The patch covered by this nanobody is mostly helical, with a few strand and loop residues along its edge, and it mixes charged side chains with small nonpolar stretches. It belongs to a DUF2203 family protein from Chloroflexota.

Target sequence: MMESDQFTLDEANALVPWLAETFRKLELVRQEYVTLQERISDLAKRSGSDDETAQLAASAELLARQIEEAVEDILDRGIIVRDVAIGLVDFPSQREGREVYLCWIGGEERIDFWHETNRGFSHRERL

Starting nanobody: EVQLVESGGGVVQPGGSLRLSCVASRIDFGARVLAWYRQTPGNQRDWLATISTSGSTYYADSVKGRFTVSRDNAKNTVYLQMNSLRPEDTALYYCRDWIVGYWGQGTLVTVSS

Predicted starting complex, target first:
Amino acid sequence: MMESDQFTLDEANALVPWLAETFRKLELVRQEYVTLQERISDLAKRSGSDDETAQLAASAELLARQIEEAVEDILDRGIIVRDVAIGLVDFPSQREGREVYLCWIGGEERIDFWHETNRGFSHRERL
Amino acid sequence: EVQLVESGGGVVQPGGSLRLSCVASRIDFGARVLAWYRQTPGNQRDWLATISTSGSTYYADSVKGRFTVSRDNAKNTVYLQMNSLRPEDTALYYCRDWIVGYWGQGTLVTVSS
Repeated sequence: MMESDQFTLDEANALVPWLAETFRKLELVRQEYVTLQERISDLAKRSGSDDETAQLAASAELLARQIEEAVEDILDRGIIVRDVAIGLVDFPSQREGREVYLCWIGGEERIDFWHETNRGFSHRERL
Repeated sequence: EVQLVESGGGVVQPGGSLRLSCVASRIDFGARVLAWYRQTPGNQRDWLATISTSGSTYYADSVKGRFTVSRDNAKNTVYLQMNSLRPEDTALYYCRDWIVGYWGQGTLVTVSS
């Protein structure tokens, strides 16, 4: 696909329901992964659980791959993923003839913010 | 509790190379996805590279071809080999557990003549 794909506000907003659902599912997997990693760490400290630890580690790897695949689906659409844990993404866009990012974070019903390409979430401005 | 400790930063001339290391403690390292970020003053932390559990690597366009991420699971370590360094690569470099979200403390890289 073209390397300079950019979104209009309407195009980006059309993807928000899909993004919201994608991050909702991803967060469930991520929480399971976090819990599993904590359990693996606890068992490894106690010793004598090598087979169980190995099986749990294999399960954690499968969860990590699911998360990786979900993020790849987002990246393939030209969306920049800034932070998986909080669902922070940027959409390449144009504003007054220059490149900007439209900014969305998990939980927002629509895209209401933008920022300069060298800025981020904490410097975003309302559209 | 995961702890990530970066090292290998320093001062280097333009065109030079550095190798950063990030050692992770208290984890089954093979099931982790690790990433490198950098931050210049007044800006957000920018993603640079990620290495998956399978060893697949991904790079930001700004560093593709110049930076290489790799991992040594036996040493619980991820590396960032930085070649052809430029003054604009000057930044604080962070390692991150990409899925859980933990950050290291950062290691400073200065590219200056």

Nothing here is measured: the structures are computed, and each edit's effect is inferred from how the modelled interface is rated. Residues are numbered sequentially along each chain, not by an antibody scheme. Every step makes one edit to the nanobody and compares it with the baseline, the best design so far.

Problem: Would you expect D28I, in CDR1, to destabilise the modelled complex?

Solution: No, predicted stability stays about the same. The binder's Asp28 only grazes target Gln37, Ile40 and Ala57. Isoleucine packs against Ala57, as a nonpolar side chain readily can, while a hydrogen bond from binder Tyr58 to target Glu72 disappears. The trade brings no clear gain, so the starting design remains the baseline.

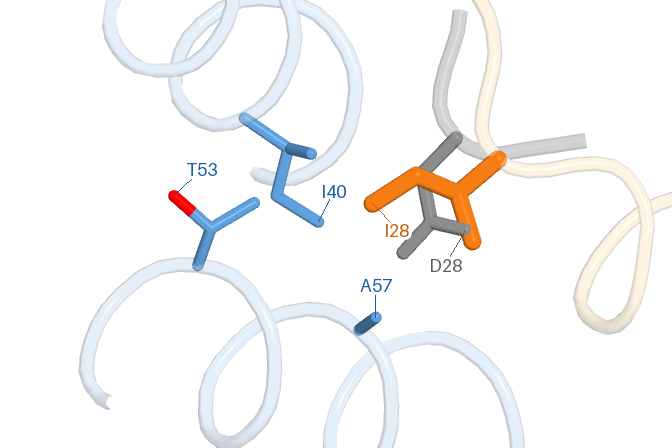
D28I near target Ile40, Thr53 and Ala57, with the old side chain in gray, the new one in orange and target residues in blue. Throughout, dashed lines are the polar contacts of just the one model drawn; a bond that most other predictions lack is treated as absent in the text.

Problem: Does V33T, also in CDR1, strengthen the nanobody's predicted hold on the target?

Solution: No, predicted binding stays roughly where it was. Binder Val33 packs against target Glu68. Threonine has nearly the same shape but carries a hydroxyl, which hydrogen bonds to that glutamate, and binder Asp28 also settles against target Ala57. Packing and hydrogen bonding seem to serve equally well here. Valine stays.

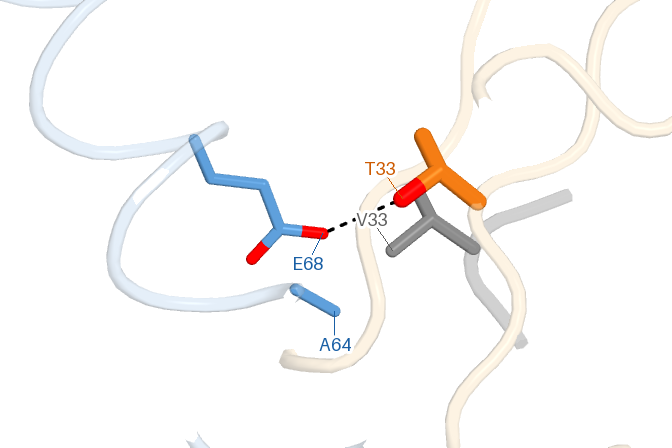
V33T beside target Ala64 and Glu68.

Problem: I'm curious whether R32N, in CDR1, leaves the target bound more firmly in the model than the baseline does.

Solution: No, far less firmly, according to the prediction. Binder Arg32 lies against target Gln37 and hydrogen bonds to it. With the shorter asparagine, no reliable binding pose emerges, and the edit is dropped. It is tempting to blame the missing bond, but without a pose we cannot separate losing arginine from introducing asparagine.

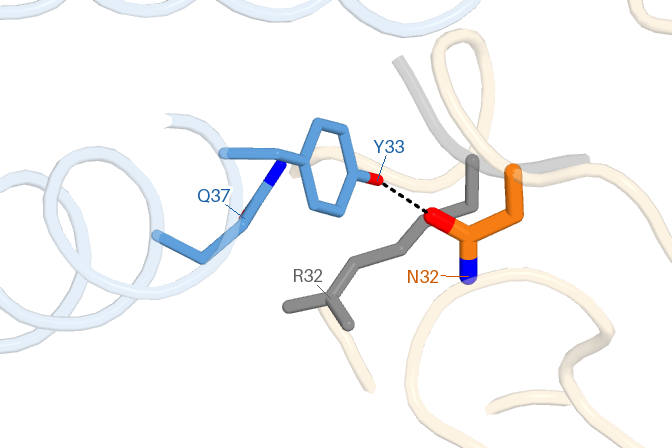
R32N with target Tyr33 and Gln37.

Problem: True or false: the R96D variant, edited in CDR3, is predicted to outperform the baseline in binding the target.

Solution: False, it is predicted to underperform badly. Binder Arg96 forms a salt bridge with target Asp83. Aspartate reverses the charge and shortens the reach, and the model can no longer place the nanobody with confidence. Replacing an attraction with two negative charges is the likely cause, so arginine is retained.

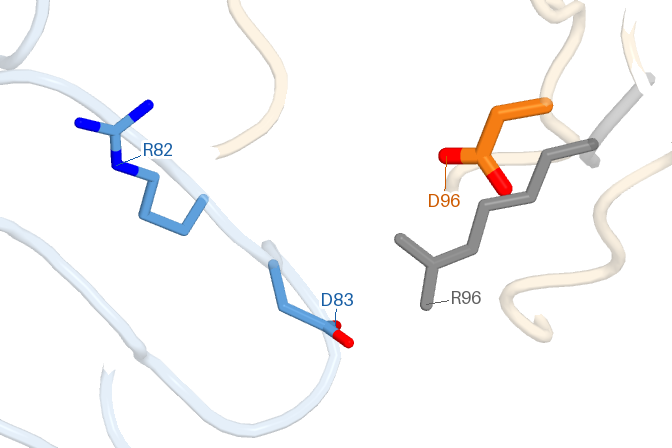
R96D near target Arg82 and Asp83.

Problem: Choose one label for the predicted effect of Y58A, in CDR2: beneficial, detrimental or neutral.

Solution: Neutral. Binder Tyr58 hydrogen bonds to target Glu72, whereas alanine makes no lasting contact with the target. Elsewhere, binder Asp28 gains packing against target Ile40. Since a whole aromatic ring can go at no evident cost, its bond probably contributes little. The baseline is unchanged.

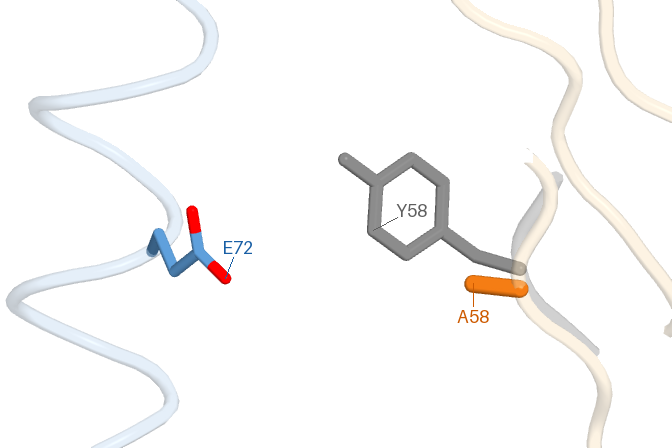
Y58A opposite target Glu72.

Problem: Would you expect I99P, in CDR3, to destabilise the modelled complex?

Solution: Yes, the complex is predicted to be severely destabilised. Binder Ile99 packs against target Arg30, Tyr33, Ala64 and Ile67, and its backbone hydrogen bonds to Arg30. The proline variant has no convincing pose and is discarded. Proline cannot fill the same space and also constrains the backbone, so lost packing, a distorted loop or both could be responsible.

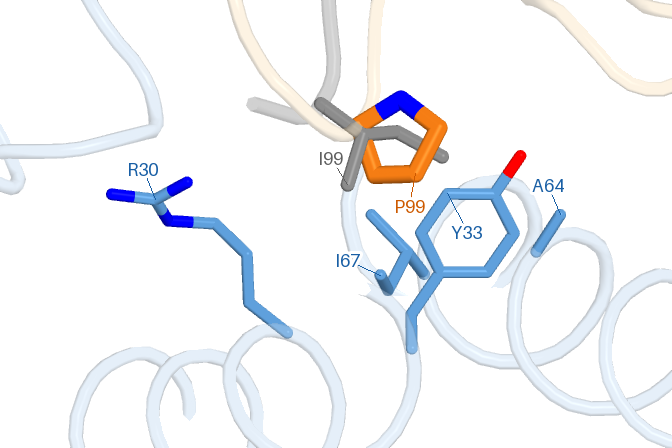
I99P among target Arg30, Tyr33, Ala64 and Ile67.

Problem: Does I99V strengthen the nanobody's predicted hold on the target?

Solution: No, predicted binding gets much weaker. Valine keeps isoleucine's branching and ordinary backbone and is just one carbon smaller, yet it too leaves the pose unresolved. Proline's rigidity therefore cannot explain both results. The simpler inference is that the nonpolar spot around target Tyr33, Ala64 and Ile67 needs isoleucine's full reach. Ile99 stays.

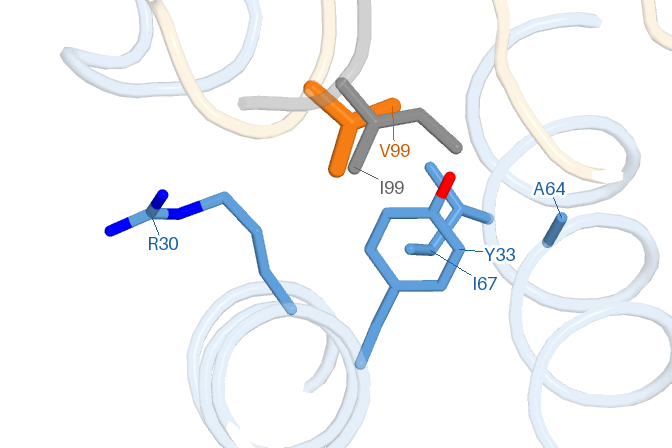
I99V among target Arg30, Tyr33, Ala64 and Ile67.

Problem: I'd appreciate your insight: does R32A leave the target bound more firmly in the model than the baseline does?

Solution: Yes, more firmly, the model predicts. Alanine gives up arginine's contacts with target Gln37 and only brushes target Tyr33. Meanwhile, binder Asp28 gains a backbone hydrogen bond to Gln37 and packs against target Ile40 and Ala57, although binder Gln44 loses its packing on target Gly120.

So the arginine bond is dispensable, and its loss alone cannot explain the asparagine result. Perhaps a small nonpolar side chain lets CDR1 settle against the helices in a way that neither polar residue allows. R32A joins the baseline.

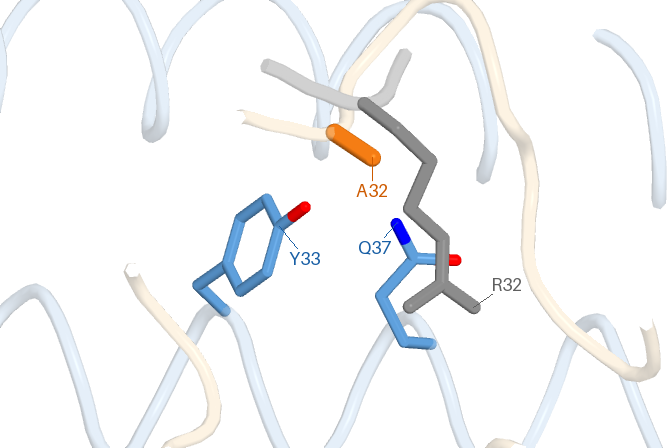
R32A with target Tyr33 and Gln37.

Problem: True or false: the Y58E variant is predicted to outperform the baseline in binding the target.

Solution: False, the two are predicted to tie. In the current baseline, binder Tyr58 makes only glancing contact with target Leu75, and glutamate does the same. An aromatic, a small and an acidic residue have now proved interchangeable here, which suggests a peripheral position. Tyrosine remains.

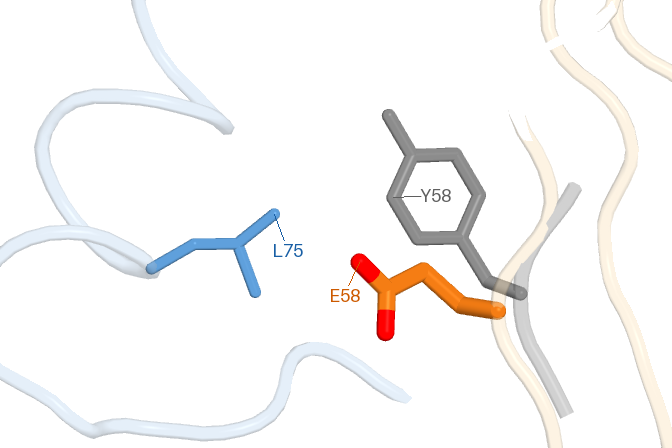
Y58E near target Leu75.

Problem: Choose one label for the predicted effect of W98V, in CDR3: beneficial, detrimental or neutral.

Solution: Neutral. Binder Trp98 packs against target Val71 and Val84, while the much smaller valine scarcely reaches Val84. Removing that much nonpolar surface would usually be costly, and the contacts do not explain why it is tolerated, especially next to the sensitive Ile99. With nothing gained, the baseline keeps tryptophan.

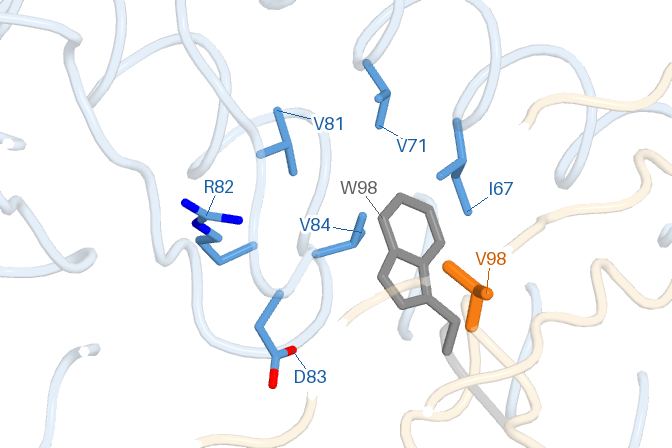
W98V with target Ile67, Val71 and the stretch from Val81 to Val84.

Problem: Would you expect A31W, in CDR1, to destabilise the modelled complex?

Solution: Yes, the prediction is a large loss of stability. Binder Ala31 nestles against target Ala60 and Glu61, with its backbone hydrogen bonded to target Tyr33. Tryptophan yields no trustworthy pose and is rejected. A methyl group lying this close to a helix probably leaves no room for a double ring.

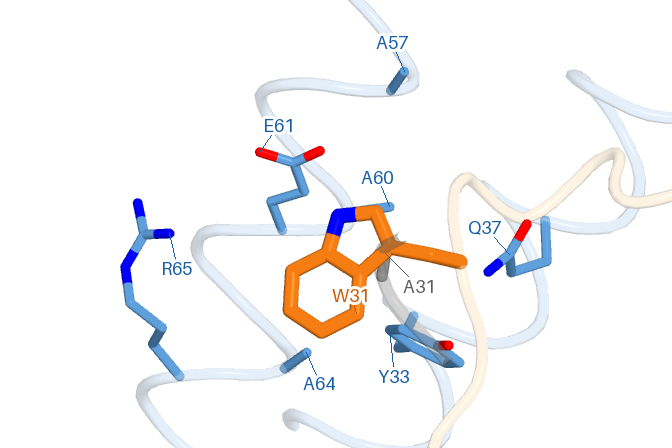
A31W laid onto the earlier design's pose, among target Tyr33, Gln37, Ala57, Ala60, Glu61, Ala64 and Arg65.

Problem: Does A31I strengthen the nanobody's predicted hold on the target?

Solution: No, predicted binding gets weaker, though less drastically than with tryptophan. Isoleucine keeps the backbone bond to target Tyr33 but packs on Gln37 and Ala57 instead of Ala60 and Glu61, and the pose shifts. Binder Asp28 leaves target Ala57 and Glu61. New packing by binder Asn43, Gln44 and Trp98, on target Asn118, Gly120 and Glu68 respectively, does not compensate. Both substitutions point to a tight space, and Ala31 stays.

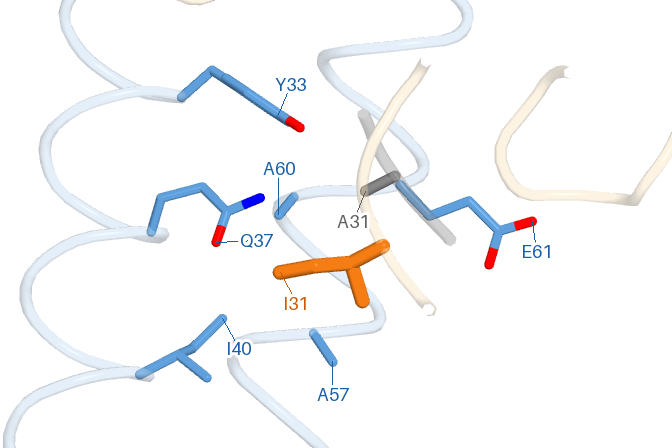
A31I with target Tyr33, Gln37, Ile40, Ala57, Ala60 and Glu61.

Problem: I'm curious whether I27M, in CDR1, leaves the target bound more firmly in the model than the baseline does.

Solution: No, just about as firmly, by prediction. Binder Ile27 packs on target Gln37, and the more flexible methionine does likewise. A hydrogen bond from binder Thr53 to target Glu68 drops out without apparent penalty. Either nonpolar shape seems adequate, and the edit is not carried forward.

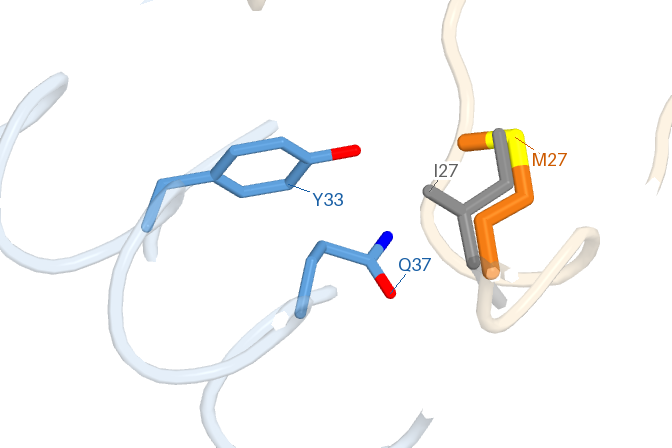
I27M beside target Tyr33 and Gln37.

Problem: True or false: the D28V variant is predicted to outperform the baseline in binding the target.

Solution: False, the prediction is essentially a draw. Binder Asp28 packs on target Ile40 and Ala57 and bonds to Gln37 through its backbone, but its negative charge sits near target Glu61. Valine removes that charge, preserves the contacts and adds packing on Gln37, while binder Gln44 regains target Gly120. As with isoleucine earlier, going nonpolar is apparently not enough. The baseline stands.

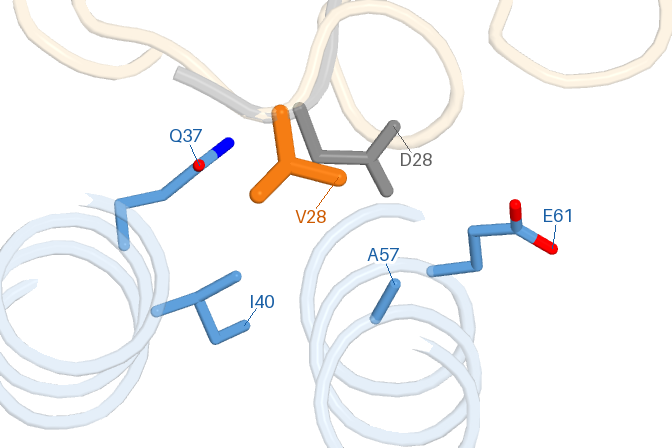
D28V with target Gln37, Ile40, Ala57 and Glu61.

Problem: Choose one label for the predicted effect of D28H: beneficial, detrimental or neutral.

Solution: Beneficial. Histidine retains aspartate's backbone bond to target Gln37 and its packing on Ile40 and Ala57. It also packs against target Glu61 and hydrogen bonds to it, turning a like-charged neighbour into a partner. Because valine removes the charge without helping, the gain probably comes from this new interaction. D28H is carried into the baseline.

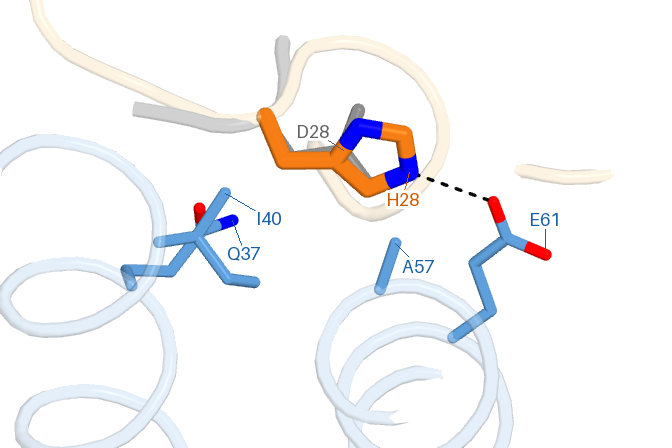
D28H with target Gln37, Ile40, Ala57 and Glu61.

Problem: Would you expect V100S, in CDR3, to destabilise the modelled complex?

Solution: No, the complex is predicted to be stabilised. Binder Val100 only skims target Arg30, Tyr33 and Val34, whereas serine makes a backbone hydrogen bond to Arg30. The framework engages too: binder Tyr37 hydrogen bonds to the backbone of target Arg82, Trp47 packs on that arginine, and Gln44 packs on target Phe121. Serine's own bond uses its backbone, so the advantage may lie in a smaller, unbranched residue letting the loop seat better. V100S is kept.

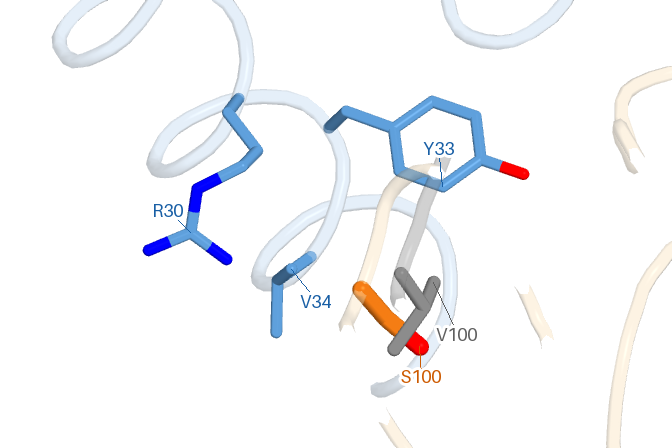
V100S near target Arg30, Tyr33 and Val34.

The best design overall combines R32A, D28H and V100S. It is predicted to bind far better than the starting nanobody, with a confidently modelled interface.

Final nanobody: EVQLVESGGGVVQPGGSLRLSCVASRIHFGAAVLAWYRQTPGNQRDWLATISTSGSTYYADSVKGRFTVSRDNAKNTVYLQMNSLRPEDTALYYCRDWISGYWGQGTLVTVSS

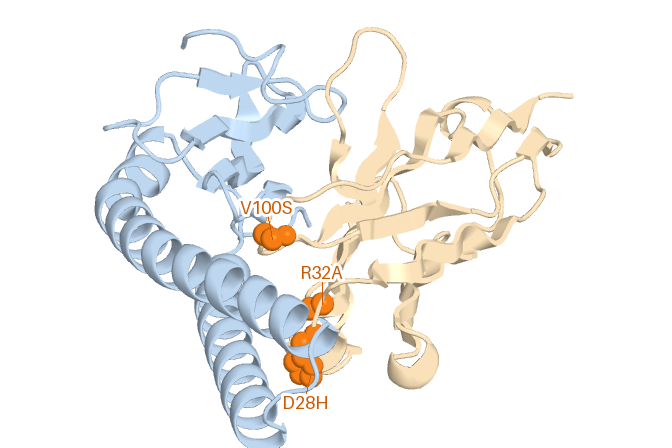
The whole final complex, with the target in pale blue, the binder in pale orange and side chains that differ from the start as orange spheres.

What does this target want from a binder? In CDR3, the predictions favor isoleucine at position 99, filling the spot around target Tyr33, Ala64 and Ile67, a positive arginine at 96 for target Asp83, and a small serine at 100 beside target Arg30. In CDR1, they favor alanine at both 31 and 32, and a histidine at 28 that can pack on target Ile40 and Ala57 while bonding to Glu61.

Binder positions 27, 33, 58 and 98 tolerate the substitutions tried, so a visible contact need not be an important one. The predictions argue against bulk at 31, asparagine at 32, a negative charge at 96, and proline or even a slightly shorter side chain at 99.